# Mutations in a minibinder directed at a DUF2190 family protein

A lone arginine supplied the only charged side chain in the site studied here, a patch of loops and short stretches of strand rich in threonine and alanine. The target was a DUF2190 family protein from Alphaproteobacteria, possibly a single domain of it, and the binder was a helical minibinder of 63 residues. All structures and outcomes were computed, and no affinity was measured.

Target sequence: MAIPPVSYSRDTPKGYPGMIATTEPHHIISMVVAQASANIPFGRGVLFGTVEDTVALPTAIGKFAGVAVVDRTIPHEQGEAYKPFDQISVMKNGTIWVTALVAVAQGDDVYMTPTGTFTNVSNSDANQLLVGAEWATVTSGANQLAKLRLGVTK

Starting binder: SRERIERTKKRFNALIETLKLEGVKDKEEYMVYFNSMLLQAQEAGDEEAAEETKKLMEEFLNQ

Structure prediction before any mutation:
């Protein structure tokens, strides 16, 4: 019979951290994970490193470089993360799935924490505002998958 | 100064809140981020922030 698409609803609303969320134009750059960086999980925010052409997992606020894009060629034993010296794909503009630390609403400002996770509050200036970013999804609680839109400003 | 010390306290506490939300339980894992905060203050030459961060780290370990 005319069945509402169960597979449509089951597959469509779910993504994976670091997965490009739309076919809209996006801008992804290739960088190198800094020697001193911890492993960078897919879908985490990264900062420019102190060495040319490097990025690092944040341990403090700093110069936002973009979001780590998933790379399916990374060995299973390494986890779902880039390691130091890996070539890393970083999205500067576009829409990407990430974990939202707290409940967010569509259109909310995006803040990055000192650990490279994402929220919608400054938390007493501890988090850094991502100018030109906004949440494209509504979530209802901590640590839920959400679409983060980068480069919204005109 | 008092303003700089208060800013350091706020940043330290915010980092704890963030790590708790991420589910970090192990004190040694917290200390990785605190050490990074300390190194950043030291590299910036911000002696007041570095000293306050050390104090807060000692207090955290003694809980």
């Amino acid at each position: 019979m005319a069945i509402p698409p169960v597979s449509y609803s089951r597959d469509t609303p779910k993504g994976y951290p670091g997965m490009i969320a739309t076919t809209e134009p996006h801008h992804i750059i290739s960088m190198v994970v800094a020697q001193a960086s911890a492993n960078i999980p897919f879908g985490r925010g990264v900062l420019f490193g102190t060495v040319e052409d490097t990025v690092a997992l944040p341990t403090a606020i700093g110069k936002f470089a973009g979001v780590a894009v998933v790379d399916r060629t990374i060995p299973h034993e390494q986890g779902e993360a880039y390691k130091p010296f890996d070539q890393i794909s970083v999205m500067k503009n576009g829409t990407i799935w990430v974990t939202a630390l707290v409940a967010v609403a569509q259109g909310d400002d995006v803040y990055m924490t000192p650990t490279g996770t994402f929220t919608n509050v400054s938390n007493s200036d501890a988090n850094q505002l991502l100018v030109g970013a906004e949440w494209a999804t509504v979530t209802s609680g901590a640590n839920q998958l959400a679409k983060l839109r980068l480069g919204v400003t005109k | 100064s008092r303003e700089r010390i208060e800013r350091t306290k706020k940043r330290f506490n915010a980092l704890i809140e963030t790590l708790k939300l991420e589910g970090v339980k192990d004190k040694e894992e917290y200390m990785v981020y605190f050490n990074s905060m300390l190194l950043q203050a030291q590299e910036a030459g911000d002696e007041e922030a570095a000293e306050e961060t050390k104090k807060l780290m000692e207090e955290f370990l003694n809980q």

In the starting model, binder L15, T18 and L21, on helix 1, rested against target P114, T113 and L101, respectively, while E22 hydrogen-bonded to target T115 and T117. On helix 2, Y33 lay against target T59 and T115, and S36 hydrogen-bonded to T59. Each mutant was made from the best design so far, called the working design, and compared with it.

## F34P

F34P gave what was probably a worse binder, according to the prediction. F34 had made no steady contact with the target, yet the mutant could not be placed with confidence. Proline lacks a backbone amide hydrogen and may have distorted helix 2.

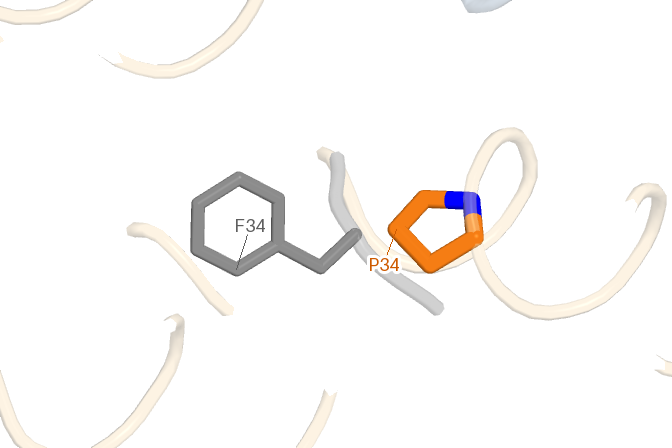
F34P, with no target residue near enough to draw; close-ups show old side chains in gray, new ones in orange and target residues in blue. In every panel, a dashed line is a polar contact in that particular model; the description keeps to bonds found in a majority of the models.

## L15W

L15W had essentially no effect on predicted binding and was not kept. Tryptophan lay against target P114, as leucine had. Elsewhere, binder E22 gained a salt bridge to target R44, and binder S36 and Q40 met target A38 and A36, respectively, without net benefit.

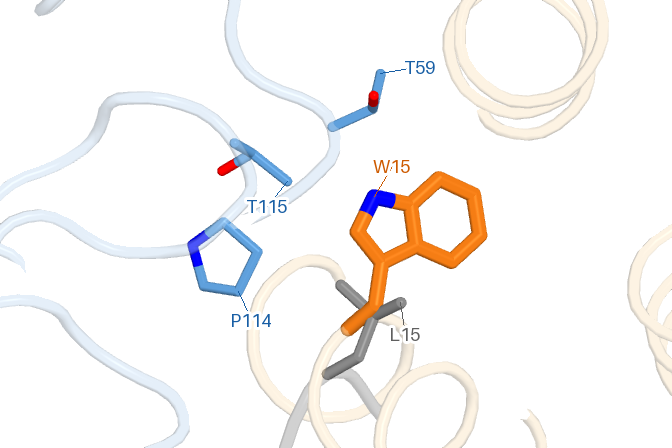
L15W beside target T59, P114 and T115.

## Q40Y

For Q40Y, the computed verdict was far better, and the mutant became the working design. The helix 2 glutamine had only grazed target A60 and I61, whereas tyrosine packed against target A36 and A56. Binder L15 also gained contact with target T59. The ring plausibly helped to seat this version of the binder against the small, nonpolar alanines.

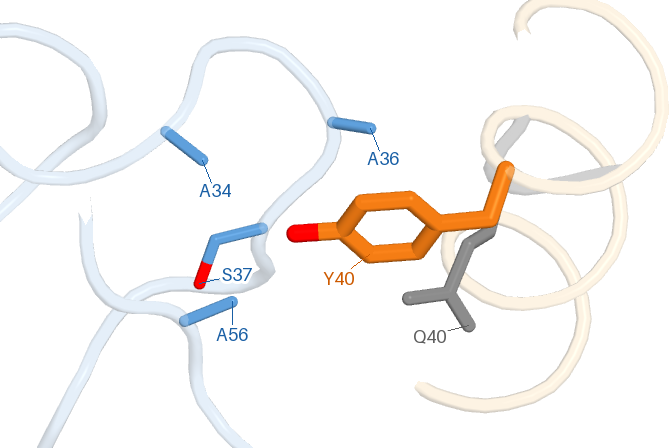
Q40Y near target A34, A36, S37 and A56, with the old binder laid onto the new pose.

## L21M

L21M left the modelled hold neither tighter nor looser, and leucine was retained. By now this helix 1 position only brushed target N123, as did methionine, so exchanging nonpolar side chains probably mattered little.

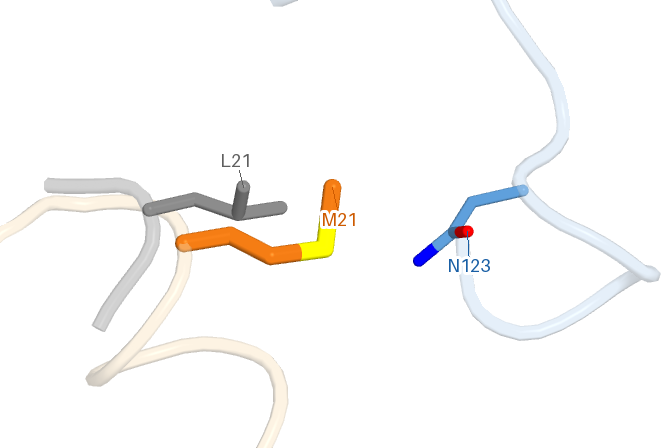
L21M beside target N123.

## R11N and T18Q

With R11N and T18Q in place, the target was predicted to be better engaged, and both were carried forward. These helix 1 positions kept their partners: target A60 for position 11, and T113, P114 and T115 for position 18. Binder Y40 now packed against target T50, and E43 hydrogen-bonded to it. Meanwhile, binder L15 left target P114, and E22 lost its packing against L101 and T117. The gain may have reflected a small repositioning, which could not be credited to either mutation alone.

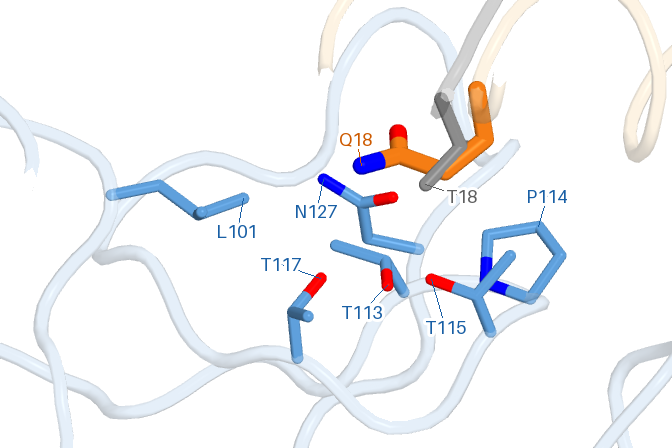
T18Q among target L101, T113, P114, T115, T117 and N127.

## E22H and Y40L

E22H with Y40L was modelled as probably a much worse binder, with no reliable placement. Binder E22 had hydrogen-bonded to target T115 and T117, and Y40 had lain against T50. Histidine may have been a poor substitute for a carboxylate accepting bonds from two hydroxyls, although the leucine could also have contributed.

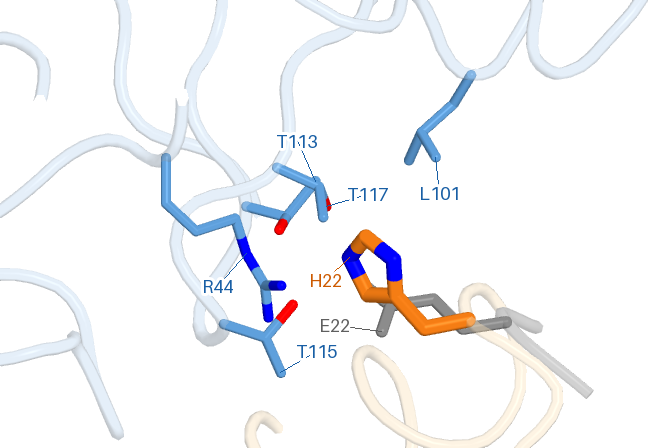
E22H near target R44, L101, T113, T115 and T117, overlaid on the earlier pose.

## L15H and E43S

L15H with E43S was strongly unfavorable for predicted binding and left the pose uncertain. Histidine put a polar ring where leucine had met target T59. On helix 2, serine was probably too short to preserve glutamate's hydrogen bond to target T50.

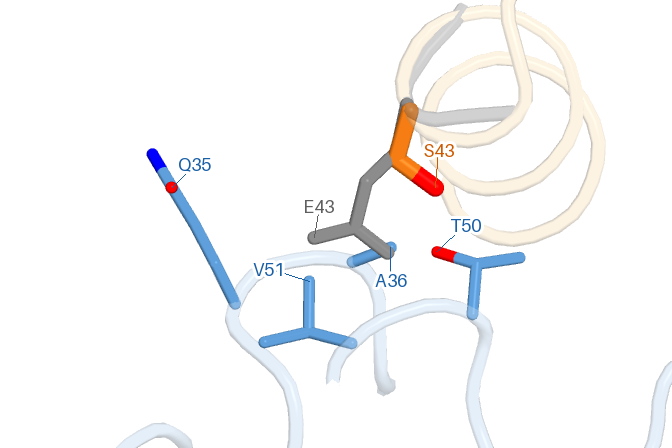
E43S near target Q35, A36, T50 and V51, overlaid on the earlier pose.

## L15V and Y33G

The computed call on L15V with Y33G was far worse, and no dependable complex emerged. Binder Y33 had hydrogen-bonded to target R44 and packed against L57 and T115. Glycine could do neither and tends to destabilize helices, while valine shortened the side chain facing target T59.

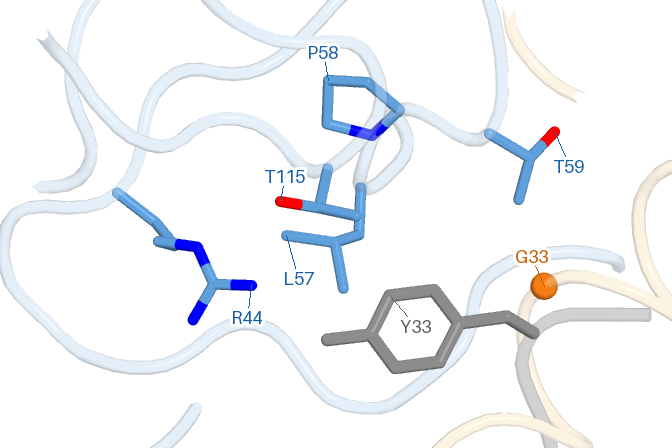
Y33G near target R44, L57, P58, T59 and T115, overlaid on the earlier pose.

## L15F and L39F

L15F with L39F greatly loosened the predicted hold, leaving the binder's position unresolved. The leucines had rested on target T59 and A36, respectively. Rigid rings may have fitted poorly there, although tryptophan had been tolerated at position 15 in the starting design.

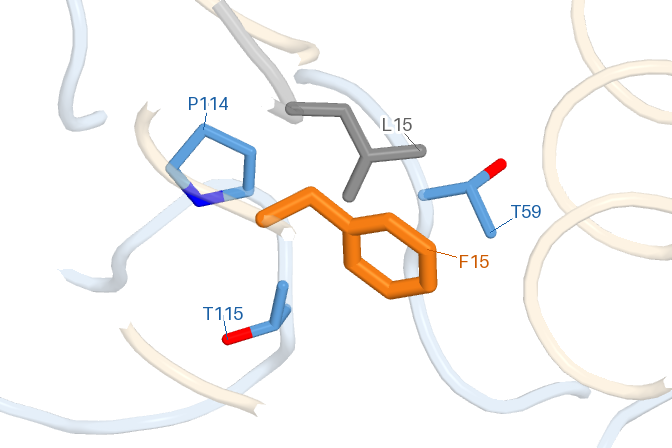
L15F beside target T59, P114 and T115.

## Y40K and A44F

With Y40K and A44F, modelled engagement was far poorer than in the working design, and the pose was unreliable. Binder Y40 had packed against target T50, which binder A44 only skimmed. Either a new charge or added bulk could have disturbed this part of helix 2.

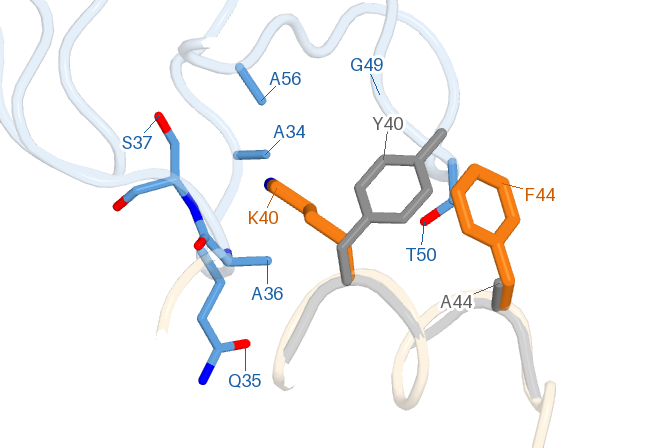
Y40K and A44F near target A34, Q35, A36, S37, G49, T50 and A56, overlaid on the earlier pose.

## E22N and E43R

E22N with E43R was expected to make a much worse binder and could not be positioned convincingly. Both glutamates had hydrogen-bonded to target threonines, E22 to T115 and T117, and E43 to T50. Shortening one and reversing the charge of the other probably compromised these bonds.

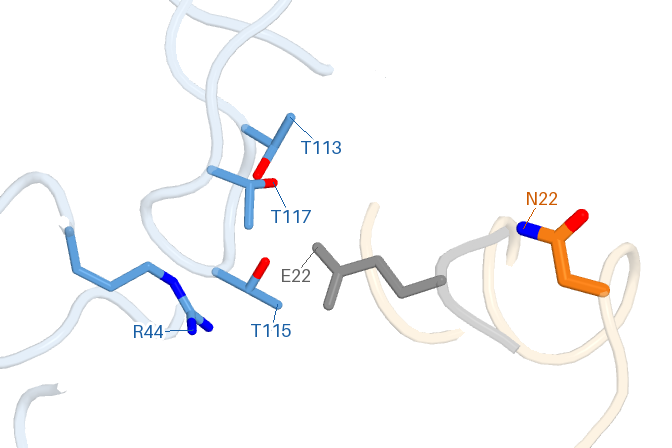
E22N near target R44, T113, T115 and T117, overlaid on the earlier pose.

## L15A and E43R

L15A with E43R was also highly unfavorable in the prediction, with no trustworthy pose. Alanine removed most of the side chain that had met target T59, and arginine could not accept a bond from T50. Binder E22 was intact here, so keeping it was not enough.

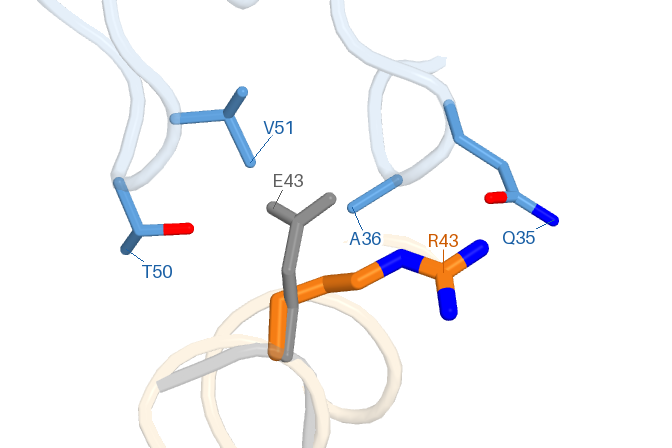
E43R near target Q35, A36, T50 and V51, overlaid on the earlier pose.

## L21E and E43D

L21E with E43D was judged a far worse binder in the model, and its placement was doubtful. Binder L21 had had only glancing contact with target N123. Aspartate preserved the charge facing target T50 but was one carbon shorter, suggesting that reach mattered, though the new charge at position 21 might have been responsible instead.

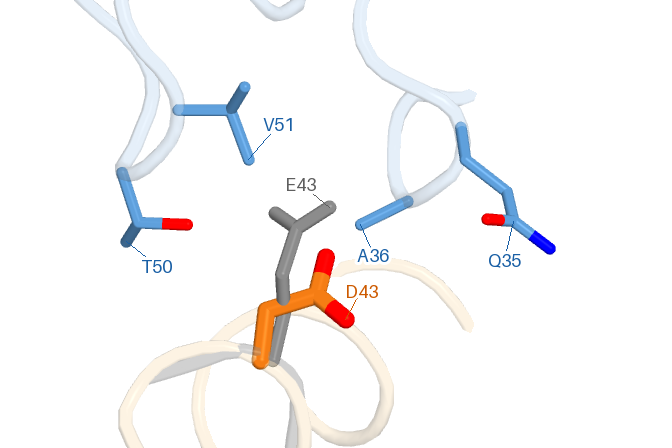
E43D near target Q35, A36, T50 and V51, overlaid on the earlier pose.

## N11Y and E43N

N11Y with E43N made the computed hold much looser. Tyrosine kept the contact with target A60 and added I61, but N43 lost the hydrogen bond to target T50, merely brushing it, Q35 and A36. The bonds from binder E22 to target T117 and from binder Y33 to target R44 also disappeared. The extra packing apparently did not offset these polar losses.

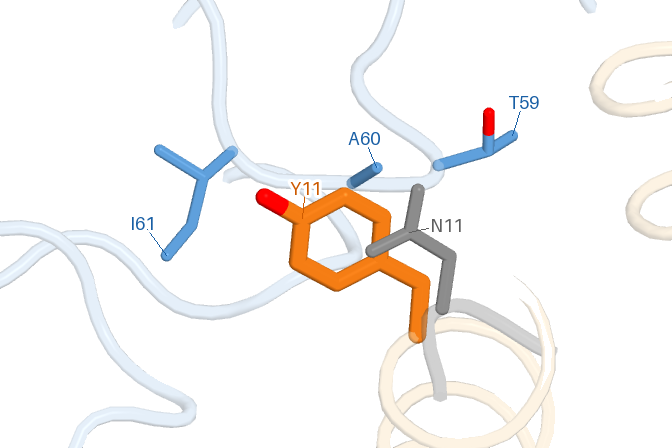
N11Y beside target T59, A60 and I61.

## L15Y and L39F

Carrying L15Y and L39F, the binder was predicted to engage the target far less well and found no assured pose. Rings again replaced the leucines on target T59 and A36. L39F was a shared suspect in both aromatic pairs, but was never tested alone.

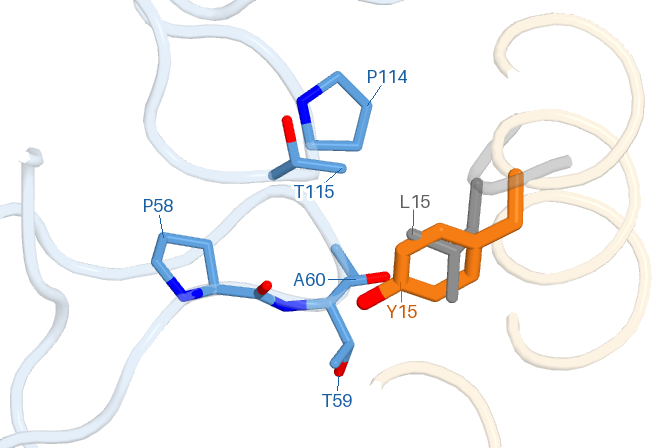
L15Y near target P58, T59, A60, P114 and T115, overlaid on the earlier pose.

## K20R and Y40Q

K20R with Y40Q was modelled as probably a better binder and became the working design. Neither lysine nor arginine at position 20, on helix 1, touched the target steadily. The restored Q40 packed against target A36, whereas tyrosine had lain against T50. The contacts did not explain the gain, but the ring was evidently dispensable in this background.

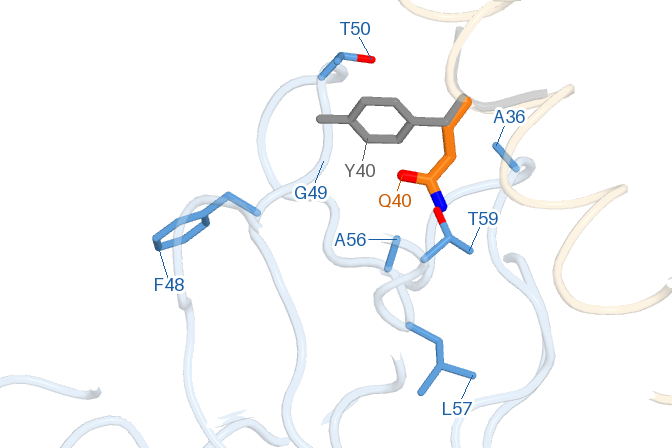
Y40Q among target A36, F48, G49, T50, A56, L57 and T59.

## S36D and M37I

S36D with M37I was markedly unfavorable for predicted binding and yielded no credible pose. On helix 2, binder S36 had hydrogen-bonded to the backbone of target A36 and A38, and M37 had rested on T59. Aspartate cannot donate a bond as serine does, and branched isoleucine may have fitted less readily than flexible methionine.

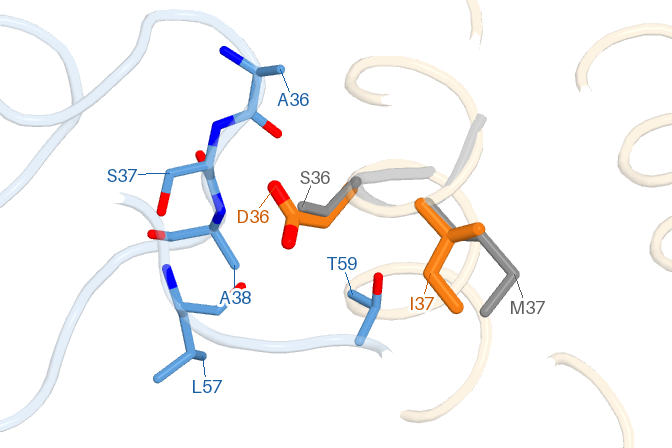
S36D and M37I near target A36, S37, A38, L57 and T59, overlaid on the earlier pose.

## The final design and the preferences of the target

The best design carried R11N, T18Q and K20R, with position 40 back at glutamine. It was predicted to bind far better than the start, and its interface was modelled with confidence.

Final binder: SRERIERTKKNFNALIEQLRLEGVKDKEEYMVYFNSMLLQAQEAGDEEAAEETKKLMEEFLNQ

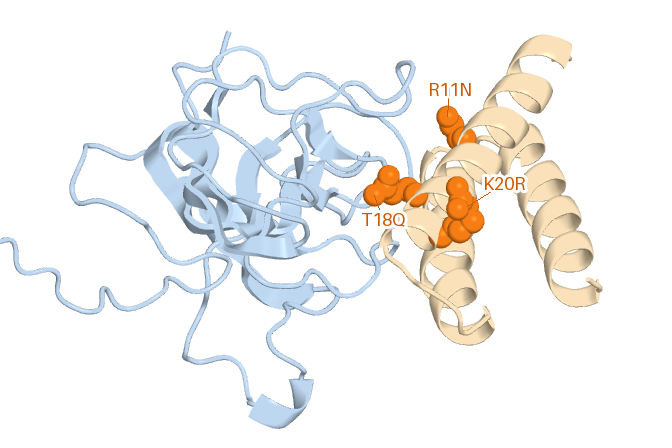
The final complex, with the target in pale blue, the binder in pale orange and side chains that differ from the start as orange spheres.

Because most mutations came in pairs, individual preferences remained inferences. The predictions favored glutamate at binder positions 22 and 43, long enough to hydrogen-bond to target T115 and T117 and to T50, respectively. They favored tyrosine at 33, joining target R44 to packing on L57 and T115, and a small hydroxyl at 36 against the target backbone.

Around these bonds, the models favored flexible nonpolar side chains, with binder L15 and M37 on target T59, L19 on T115 and L39 on A36. Neutral amides suited the remaining contacts, with binder N11 on target A60, Q18 on T113 through T115, and Q40 on A36, although tyrosine at 40 had helped earlier.

The predictions argued against proline at 34 and against combinations that replaced either glutamate, removed Y33, charged position 36 or 40, shrank L15, or placed rings at both 15 and 39.